# Mutating a helical minibinder against octopus nucleoredoxin 2

The starting design is a 66-residue helical minibinder aimed at nucleoredoxin 2 from Octopus vulgaris, or possibly one domain of that protein. All structures and binding outcomes here are computed predictions, not measurements.

Target: MSNSQYKNYLSLARINAFHFEKFRRQSVMADIFRGHSVFRGESKVDVDSALKNKIVGIYFSASWCPPCRQFTLRLKEIYEELEGDEFEVVFLPFDHSKEDAMTYYKCNQGNWLYMEYGESLIDDLRKKFDVAGIPKLIILNKKSEVITKNGREDLQEHEAAVLKKWKENKEMKQIKGK

Starting binder: MTDDERVMAIMDRIYELERPEVVEYLKSLSRREKEILAEWFKGQGGIKMDFPISNDEIIETLERLL

Computed backbone of the complex, before any changes:
Amino acid sequence: MSNSQYKNYLSLARINAFHFEKFRRQSVMADIFRGHSVFRGESKVDVDSALKNKIVGIYFSASWCPPCRQFTLRLKEIYEELEGDEFEVVFLPFDHSKEDAMTYYKCNQGNWLYMEYGESLIDDLRKKFDVAGIPKLIILNKKSEVITKNGREDLQEHEAAVLKKWKENKEMKQIKGK
Amino acid sequence: MTDDERVMAIMDRIYELERPEVVEYLKSLSRREKEILAEWFKGQGGIKMDFPISNDEIIETLERLL
């Protein structure tokens, strides 16, 4: 191996190692929330730890919204049944004040995660996922790829079995190229 | 009762109704109630509620009644 080929080999190996380390050091899910605080109850959480190895529901909702309040009750029931089974929810409030958002979280929602009212990321994620209406539950796999934007409908149809459907949907999508 | 509380109560009632009954309910509202409800829908920044009846149909109906 010539010196030129040896140097090229080392450069490619360093490039590959850099890309691999970058992905390993940054949870793909934590990249979504980078620079923003996420809470459970009254405590700020470490997003990497809280979302690691989880299917994540990004939940766009507001207390002023009657269908949201109804779906929140159902989501809470299923979340509590599935808690510890690789499923987590992050509430993104569309309430009109911090007080309304916090009352809604404390009184009506499960003990899942939330972003504070007014965080700029809330509207950024609404645009990213093309959310035109609420309630909306976007389901992300462990790599932060969208499984479905119809998580509310899936949850209503499959109830506690919904997690299996979301895991299978990823596998079928990969096999069929969808 | 504040205007926001009144709007929320009206929306709760709309959500309970079947499609044919929503128009009659909207007709039964006072002019002030129709006005604050219409203003509220216009002020939502484009985000819609997933009602059994479309937000656009509600808005269109209120505009005809006012």
């Amino acid at each position: 191996m010539s010196n030129s080929q040896y140097k090229n080999y080392l450069s490619l190996a360093r490039i590959n190692a850099f890309h691999f380390e970058k992905f390993r050091r940054q949870s793909v899910m934590a990249d979504i929330f980078r620079g923003h605080s996420v809470f459970r109850g009254e405590s700020k959480v470490d997003v990497d730890s809280a979302l690691k190895n989880k299917i994540v529901g990004i939940y766009f909702s507001a207390s002023w919204c009657p269908p949201c309040r109804q779906f929140t009750l159902r989501l809470k029931e299923i979340y509590e049944e599935l808690e510890g089974d690789e499923f987590e929810v992050v509430f993104l409030p569309f309430d009109h004040s911090k007080e309304d958002a916090m009352t809604y979280y404390k009184c009506n929602q499960g003990n899942w995660l939330y972003m504070e009212y007014g965080e700029s990321l809330i509207d950024d994620l609404r645009k990213k996922f093309d959310v035109a209406g609420i309630p909306k539950l976007i389901i992300l796999n462990k790599k932060s790829e969208v499984i479905t934007k119809n998580g509310r409908e899936d949850l209503q149809e499959h109830e506690a079995a919904v997690l299996k459907k979301w895991k299978e949907n990823k596998e079928m999508k990969q096999i069929k190229g969808k | 009762m504040t205007d926001d509380e009144r709007v929320m109560a009206i929306m709760d009632r709309i959500y309970e109704l079947e499609r044919p009954e929503v128009v009659e309910y909207l007709k039964s509202l006072s002019r002030r109630e129709k006005e604050i409800l219409a203003e509220w829908f216009k002020g939502q920044g484009g985000i819609k509620m997933d009602f059994p009846i479309s937000n656009d149909e509600i808005i269109e109906t209120l505009e005809r009644l006012l």

From the binder's first helix, Met8 touches target Trp64, Met11 touches Pro66, and Asp12 forms a salt bridge with Arg69. Binder Tyr15 lies against Pro66, Pro67 and Gln70 and hydrogen-bonds to that glutamine. From the third helix, Trp40 meets target Trp64 and His96.

A binder loop supplies the rest. Ile47 sits against target Phe94, Gly133 and Ile134, Met49 against Trp64 and Cys65, and Phe51 against Pro66 and Pro67. The backbone of binder Lys48 hydrogen-bonds to those of Ala132 and Ile134, while binder Asp50 bonds to the Ile134 backbone and pairs with Arg152.

Each step mutates the reference, meaning the best design so far, and is compared with it.

## Step 1: Y15M + I47E

With Y15M + I47E, the modelled interface deteriorates sharply. No reliable pose emerges, so the explanation is an inference from the old contacts. Methionine lacks the ring and hydroxyl that binder Tyr15 offers the target's prolines and Gln70, and Glu47 brings a charge to a greasy site beside target Phe94 and Ile134. Either could be costly, and the starting design remains the reference.

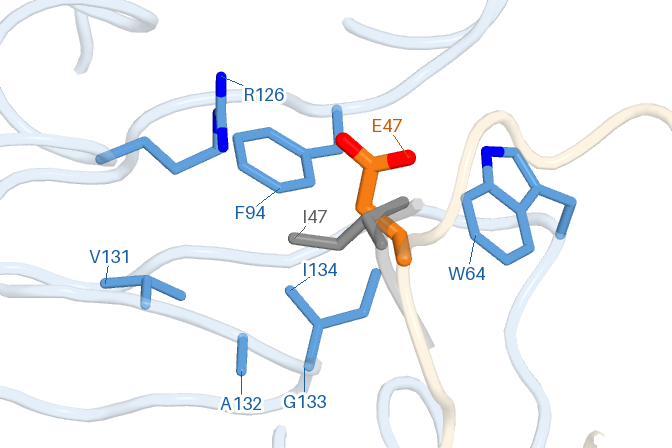
I47E near target Phe94, Gly133 and Ile134, with the old side chain in gray, the new one in orange and target residues in blue. Here and below, any dashes link polar atoms that lie close in one sampled model; some don't hold up in repeat predictions, and the text doesn't count them.

## Step 2: W40F + I47L + K48E

The modelled interface improves under W40F + I47L + K48E. Binder Phe40 keeps the tryptophan's contacts with target Trp64 and His96, and Glu48 keeps the backbone bonds, which need no particular side chain. Leu47 retains the isoleucine's partners and also reaches target Trp64 and Arg126.

Elsewhere, binder Gln44 meets Trp64, and Met49 and Asp50 meet Pro67 as Phe51 leaves it. Leucine's branching, farther from the backbone, may fill the site better, though the credit cannot be divided. All three mutations enter the reference.

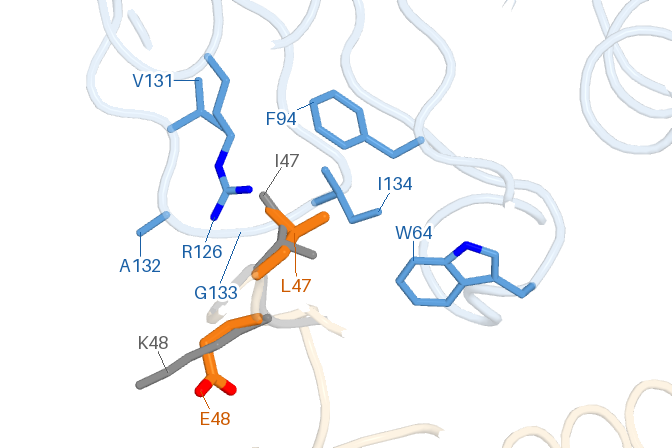
I47L and K48E beside target Trp64, Phe94, Arg126 and the stretch from Val131 to Ile134.

## Step 3: Q44L + M49F

Q44L + M49F makes the modelled interface deteriorate. Binder Leu44 touches target Trp64 as glutamine did, and Phe49 adds Ile134 to methionine's partners. However, binder Asp50 loses its backbone bond to Ile134, Leu47 leaves Arg126, and Asp4 approaches the like-charged target Asp100. The rigid ring may nudge the loop out of place. Neither mutation is kept.

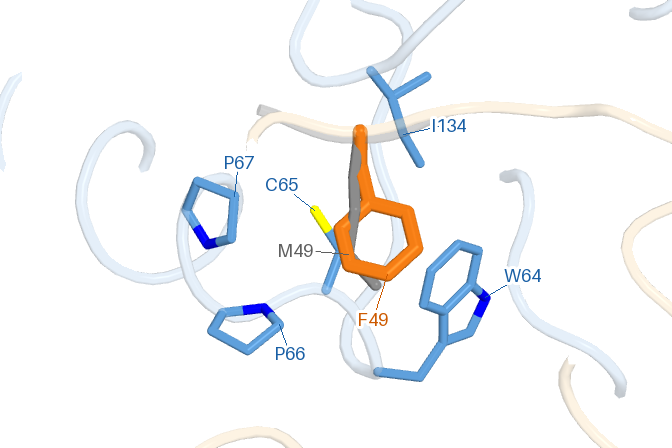
M49F among target Trp64, Cys65, Pro66, Pro67 and Ile134.

## Step 4: A38L + L47I + D50P

After A38L + L47I + D50P, the modelled interface is essentially unchanged. Binder position 38 has no lasting target contact either way, and Ile47 gives up Trp64 and Arg126. Pro50, with neither a backbone NH nor a charge, loses the Ile134 bond and the Arg152 salt bridge but rests against target Pro67 and Pro135. That packing may offset the losses. The reference stands.

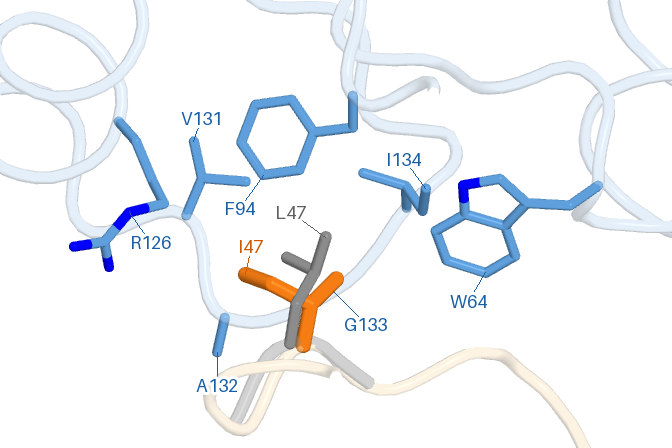
L47I with target Trp64, Phe94, Arg126 and Ile134 nearby.

## Step 5: Y15F + Q44E + L47I

The modelled interface deteriorates with Y15F + Q44E + L47I. Binder Phe15 preserves tyrosine's packing but has no hydroxyl to bond with target Gln70. Glu44 stays on Trp64 and gains a hydrogen bond to His96, while Ile47 retains only Phe94 and Ile134. Binder Phe51 replaces Met49 against Pro67.

Since L47I was tolerated in step 4, the missing hydroxyl or the new charge beside Trp64 may matter more. The set is dropped.

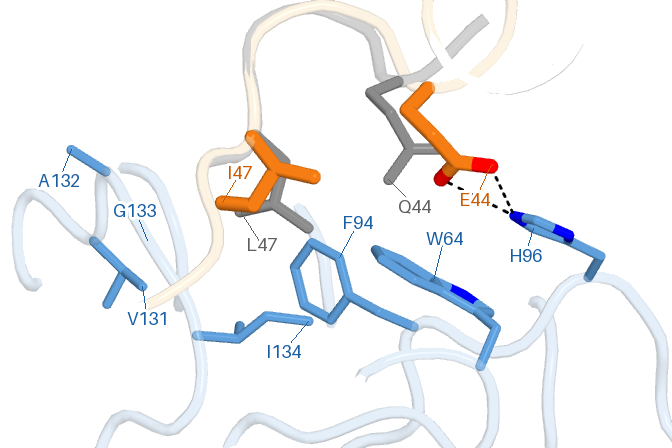
L47I and Q44E near target Trp64, Phe94, His96 and Ile134.

## Step 6: D12L + Y15E + E48M

D12L + Y15E + E48M brings a large deterioration in the modelled interface, and no pose can be trusted. Binder Leu12 cannot pair with target Arg69, and Glu15 puts a charge where a ring covered the prolines. Position 48 binds through its backbone, so the first-helix mutations are the likelier causes. None is carried forward.

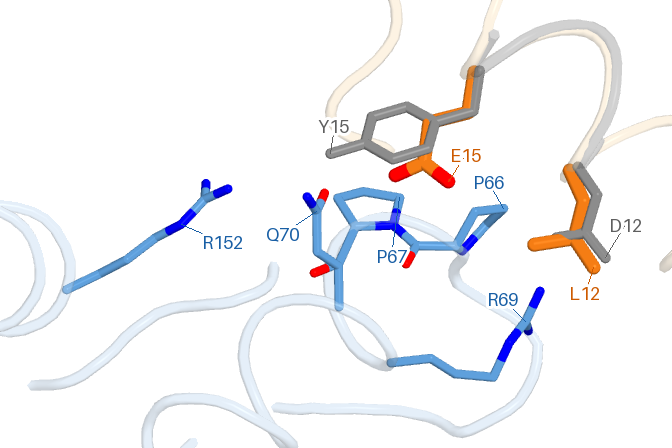
Y15E and D12L, laid onto the earlier design's pose, near target Pro66, Pro67, Arg69 and Gln70.

## Step 7: M8I + M49F

Under M8I + M49F, the modelled interface deteriorates markedly. Binder Ile8 still touches target Trp64, but Phe49 holds only that tryptophan, losing methionine's contacts with Cys65 and Pro67. Binder Leu47 slips off Trp64 and Arg126, and the backbone bond from Asp50 to Ile134 disappears again. The losses cluster in the loop, which points toward Phe49 without isolating it. The reference stays.

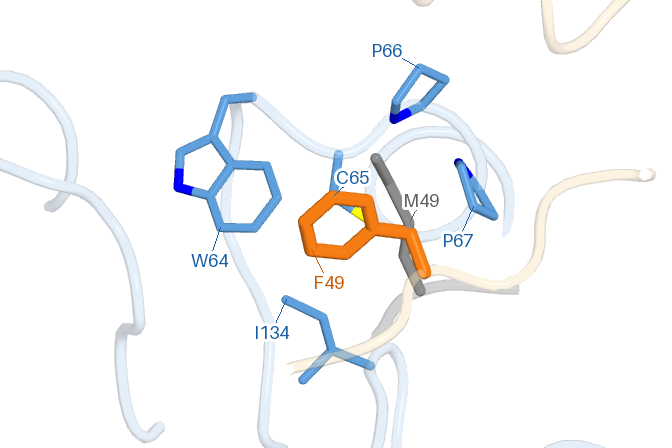
M49F beside target Trp64, Cys65, Pro67 and Ile134.

## Step 8: M49F + F51M

Swapping two loop residues, M49F + F51M, causes the modelled interface to deteriorate. Binder Met51 keeps the contact with target Pro66, but Phe49 again touches only Trp64, and Leu47 and Asp50 suffer the same losses as in step 7. A more flexible neighbor apparently does not make room for the ring here, and the swap is discarded.

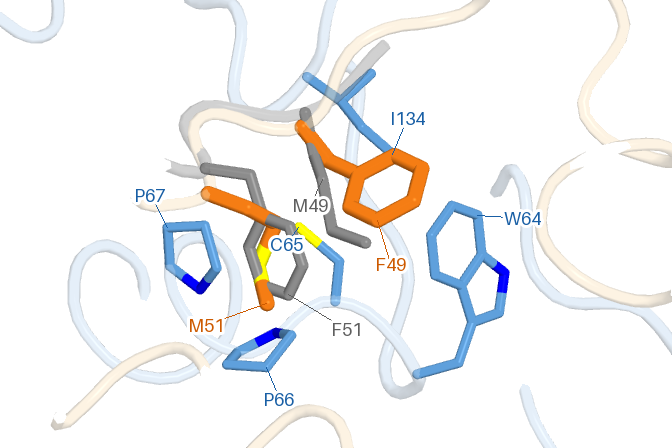
M49F and F51M near target Trp64, Cys65, Pro66 and Pro67.

## Step 9: Y15R + F40I + L47P

The modelled interface deteriorates badly with Y15R + F40I + L47P, leaving no dependable pose. Binder Arg15 replaces the ring on the target's prolines with a charged chain, and Ile40 removes the aromatic partner of Trp64 and His96. Pro47 shortens a well-packed side chain and constrains the loop. Any of these could be responsible, and none is kept.

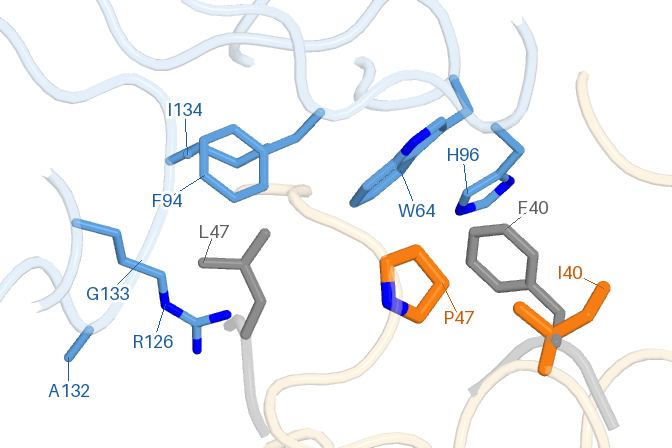
L47P and F40I, laid onto the earlier design's pose, near target Trp64, Phe94, His96 and Ile134.

## Step 10: F41Y + E60A

With F41Y + E60A, the modelled interface deteriorates. Neither binder position, in the third and fourth helices respectively, has a stable target contact before or after. Even so, binder Met49 loses target Pro67 and Phe51 loses Pro66. A shift within the binder is possible, but the contacts do not reveal the cause. The reference is retained.

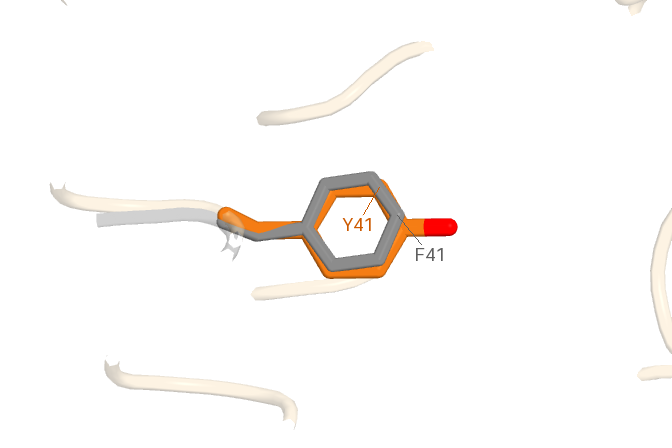
F41Y, with no target residue close enough to be drawn.

## Step 11: M8I + Q44L

M8I + Q44L improves the modelled interface. Both binder positions touch target Trp64 before and after, and Phe51 takes over Pro67 from Met49. Branched hydrocarbon side chains plausibly suit the indole ring better than a flexible methionine and a polar glutamine, although their separate effects are unknown.

Both mutations appeared earlier alongside M49F, which strengthens the suspicion that Phe49 caused those setbacks. The pair joins the reference.

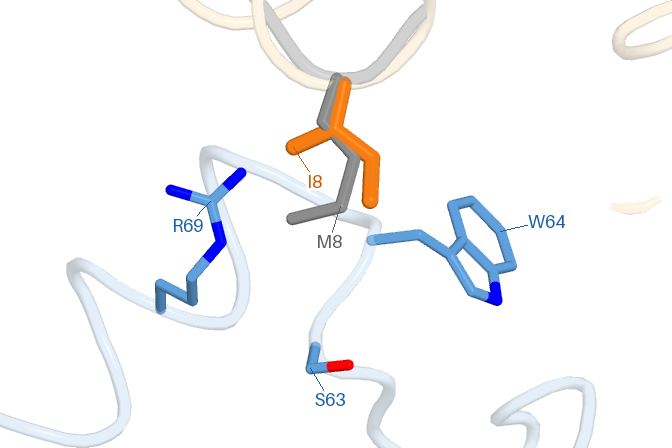
M8I near target Ser63, Trp64 and Arg69.

## Step 12: G43S + M49F

For G43S + M49F, the modelled interface deteriorates steeply and no credible pose is found. Binder Gly43 had no persistent target contact, but serine could crowd the end of the third helix. Phe49 may again disturb the loop where methionine lay against target Trp64 and Cys65. Both are left behind.

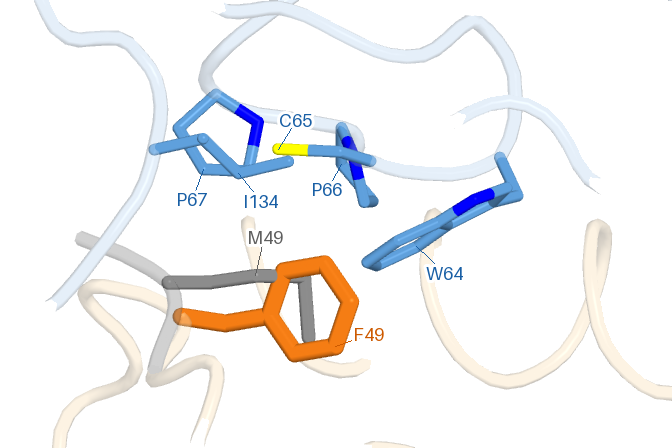
M49F, laid onto the earlier design's pose, near target Trp64, Cys65 and Ile134.

## Step 13: R6I + M49F + F51M

A large deterioration in the modelled interface follows R6I + M49F + F51M. Binder position 6 stays clear of the target. Phe49 gains target Ile134, but Met51 loses Pro67, Met11 loses Trp64, and the backbone bond between Asp50 and Ile134 breaks. Binder Asp4 also nears target Asp100, a potentially repulsive pairing. The changes thus reach both the loop and the first helix, and the reference holds.

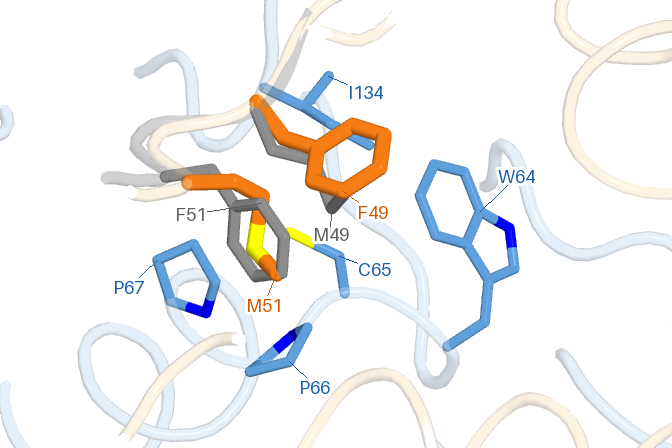
M49F and F51M beside target Trp64, Pro66, Pro67 and Ile134.

## Step 14: M11D + L44W

The modelled interface deteriorates severely under M11D + L44W, with no convincing pose. Binder Met11 covered target Trp64 and Pro66, a poor setting for a short, charged aspartate. Trp44 may be too bulky for the space leucine occupied beside Trp64. Neither mutation is adopted.

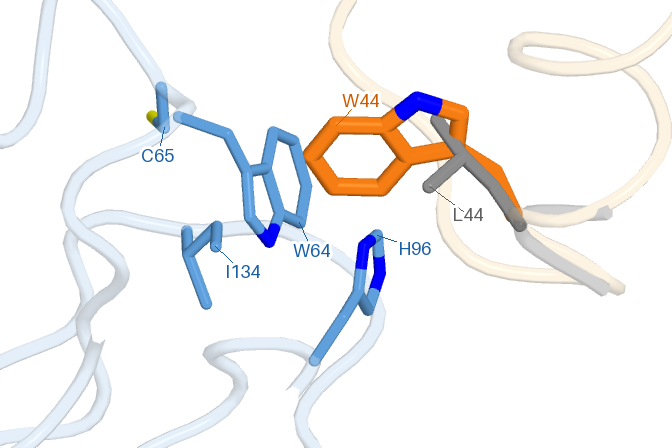
L44W, laid onto the earlier design's pose, near target Trp64, Cys65, His96 and Ile134.

## Step 15: R6I + M49F + S54T

R6I + M49F + S54T makes the modelled interface deteriorate greatly. Binder positions 6 and 54 form no lasting target contacts. Phe49 reaches target Ile134, while Asp50 loses its backbone bond there, Tyr15 no longer packs against Gln70, and Phe51 leaves Pro67. As in step 13, binder Asp4 approaches target Asp100, suggesting that the whole binder sits a little differently. The set is dropped.

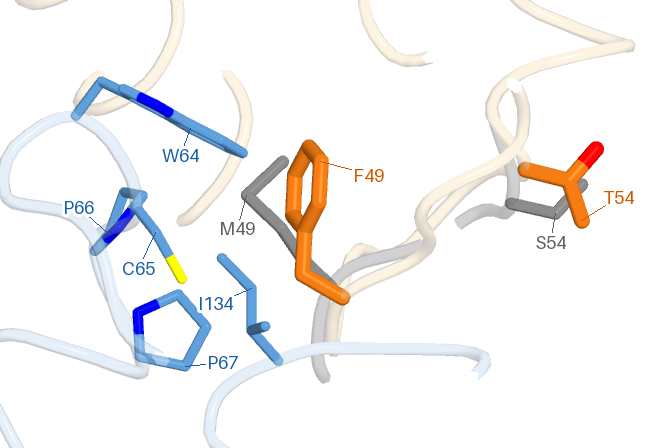
M49F and S54T, shown with target Trp64, Cys65, Pro66, Pro67 and Ile134.

## Step 16: P20E + M49F + F51M

With P20E + M49F + F51M, the modelled interface holds about level. Binder position 20, in the second helix, stays off the target. Phe49 now spans target Trp64, Cys65, Pro66, Pro67 and Ile134, taking over the prolines that position 51 vacates. Binder Met11 loses Pro66, and Asp50 again loses its backbone bond.

The ring's broader packing may balance those losses, so Phe49 can be tolerated. The contacts do not explain why it settles differently here than in steps 8 and 13. The reference is unchanged.

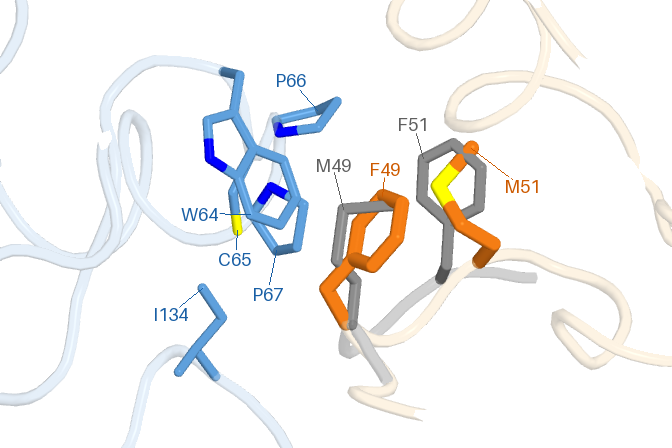
M49F and F51M with target Trp64, Cys65, Pro66, Pro67 and Ile134.

## What this target wants from a binder

The best design comes from step 11 and carries M8I + W40F + Q44L + I47L + K48E. Its modelled interface is much improved over the start, and its pose is predicted with confidence.

Final binder: MTDDERVIAIMDRIYELERPEVVEYLKSLSRREKEILAEFFKGLGGLEMDFPISNDEIIETLERLL

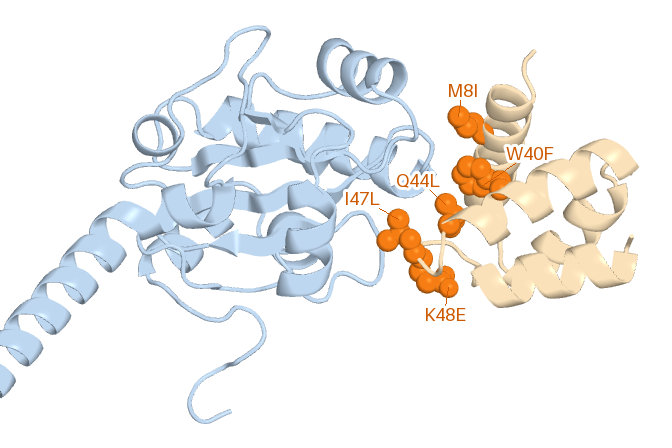
The whole final complex, with the target in pale blue, the binder in pale orange and side chains that differ from the start as orange spheres.

The predictions favor a nonpolar collar around target Trp64, made of binder Ile8, Met11, Phe40, Leu44, Leu47 and Met49, with Leu47 also reaching Phe94 and Ile134. Over target Pro66 and Pro67, they favor the rings of binder Tyr15 and Phe51, with the tyrosine bonding to Gln70 and Asp12 pairing with Arg69. Every variant replacing Tyr15 fares worse, though each carries other mutations too.

In the binder loop, the favored design pairs the backbones of positions 48 and 50 with target Ala132 and Ile134. Position 48 accepts either charge, and Asp50 adds a salt bridge to Arg152, although a variant with proline there comes out level. Flexible methionine is the safer choice at 49: phenylalanine never appears in an improved design, and the Asp50 backbone bond is missing whenever such a variant has a reliable pose.

With the caveat that these mutations came in combinations, the predictions argue against charges at binder positions 11, 15 and 47, proline at 47, and tryptophan at 44.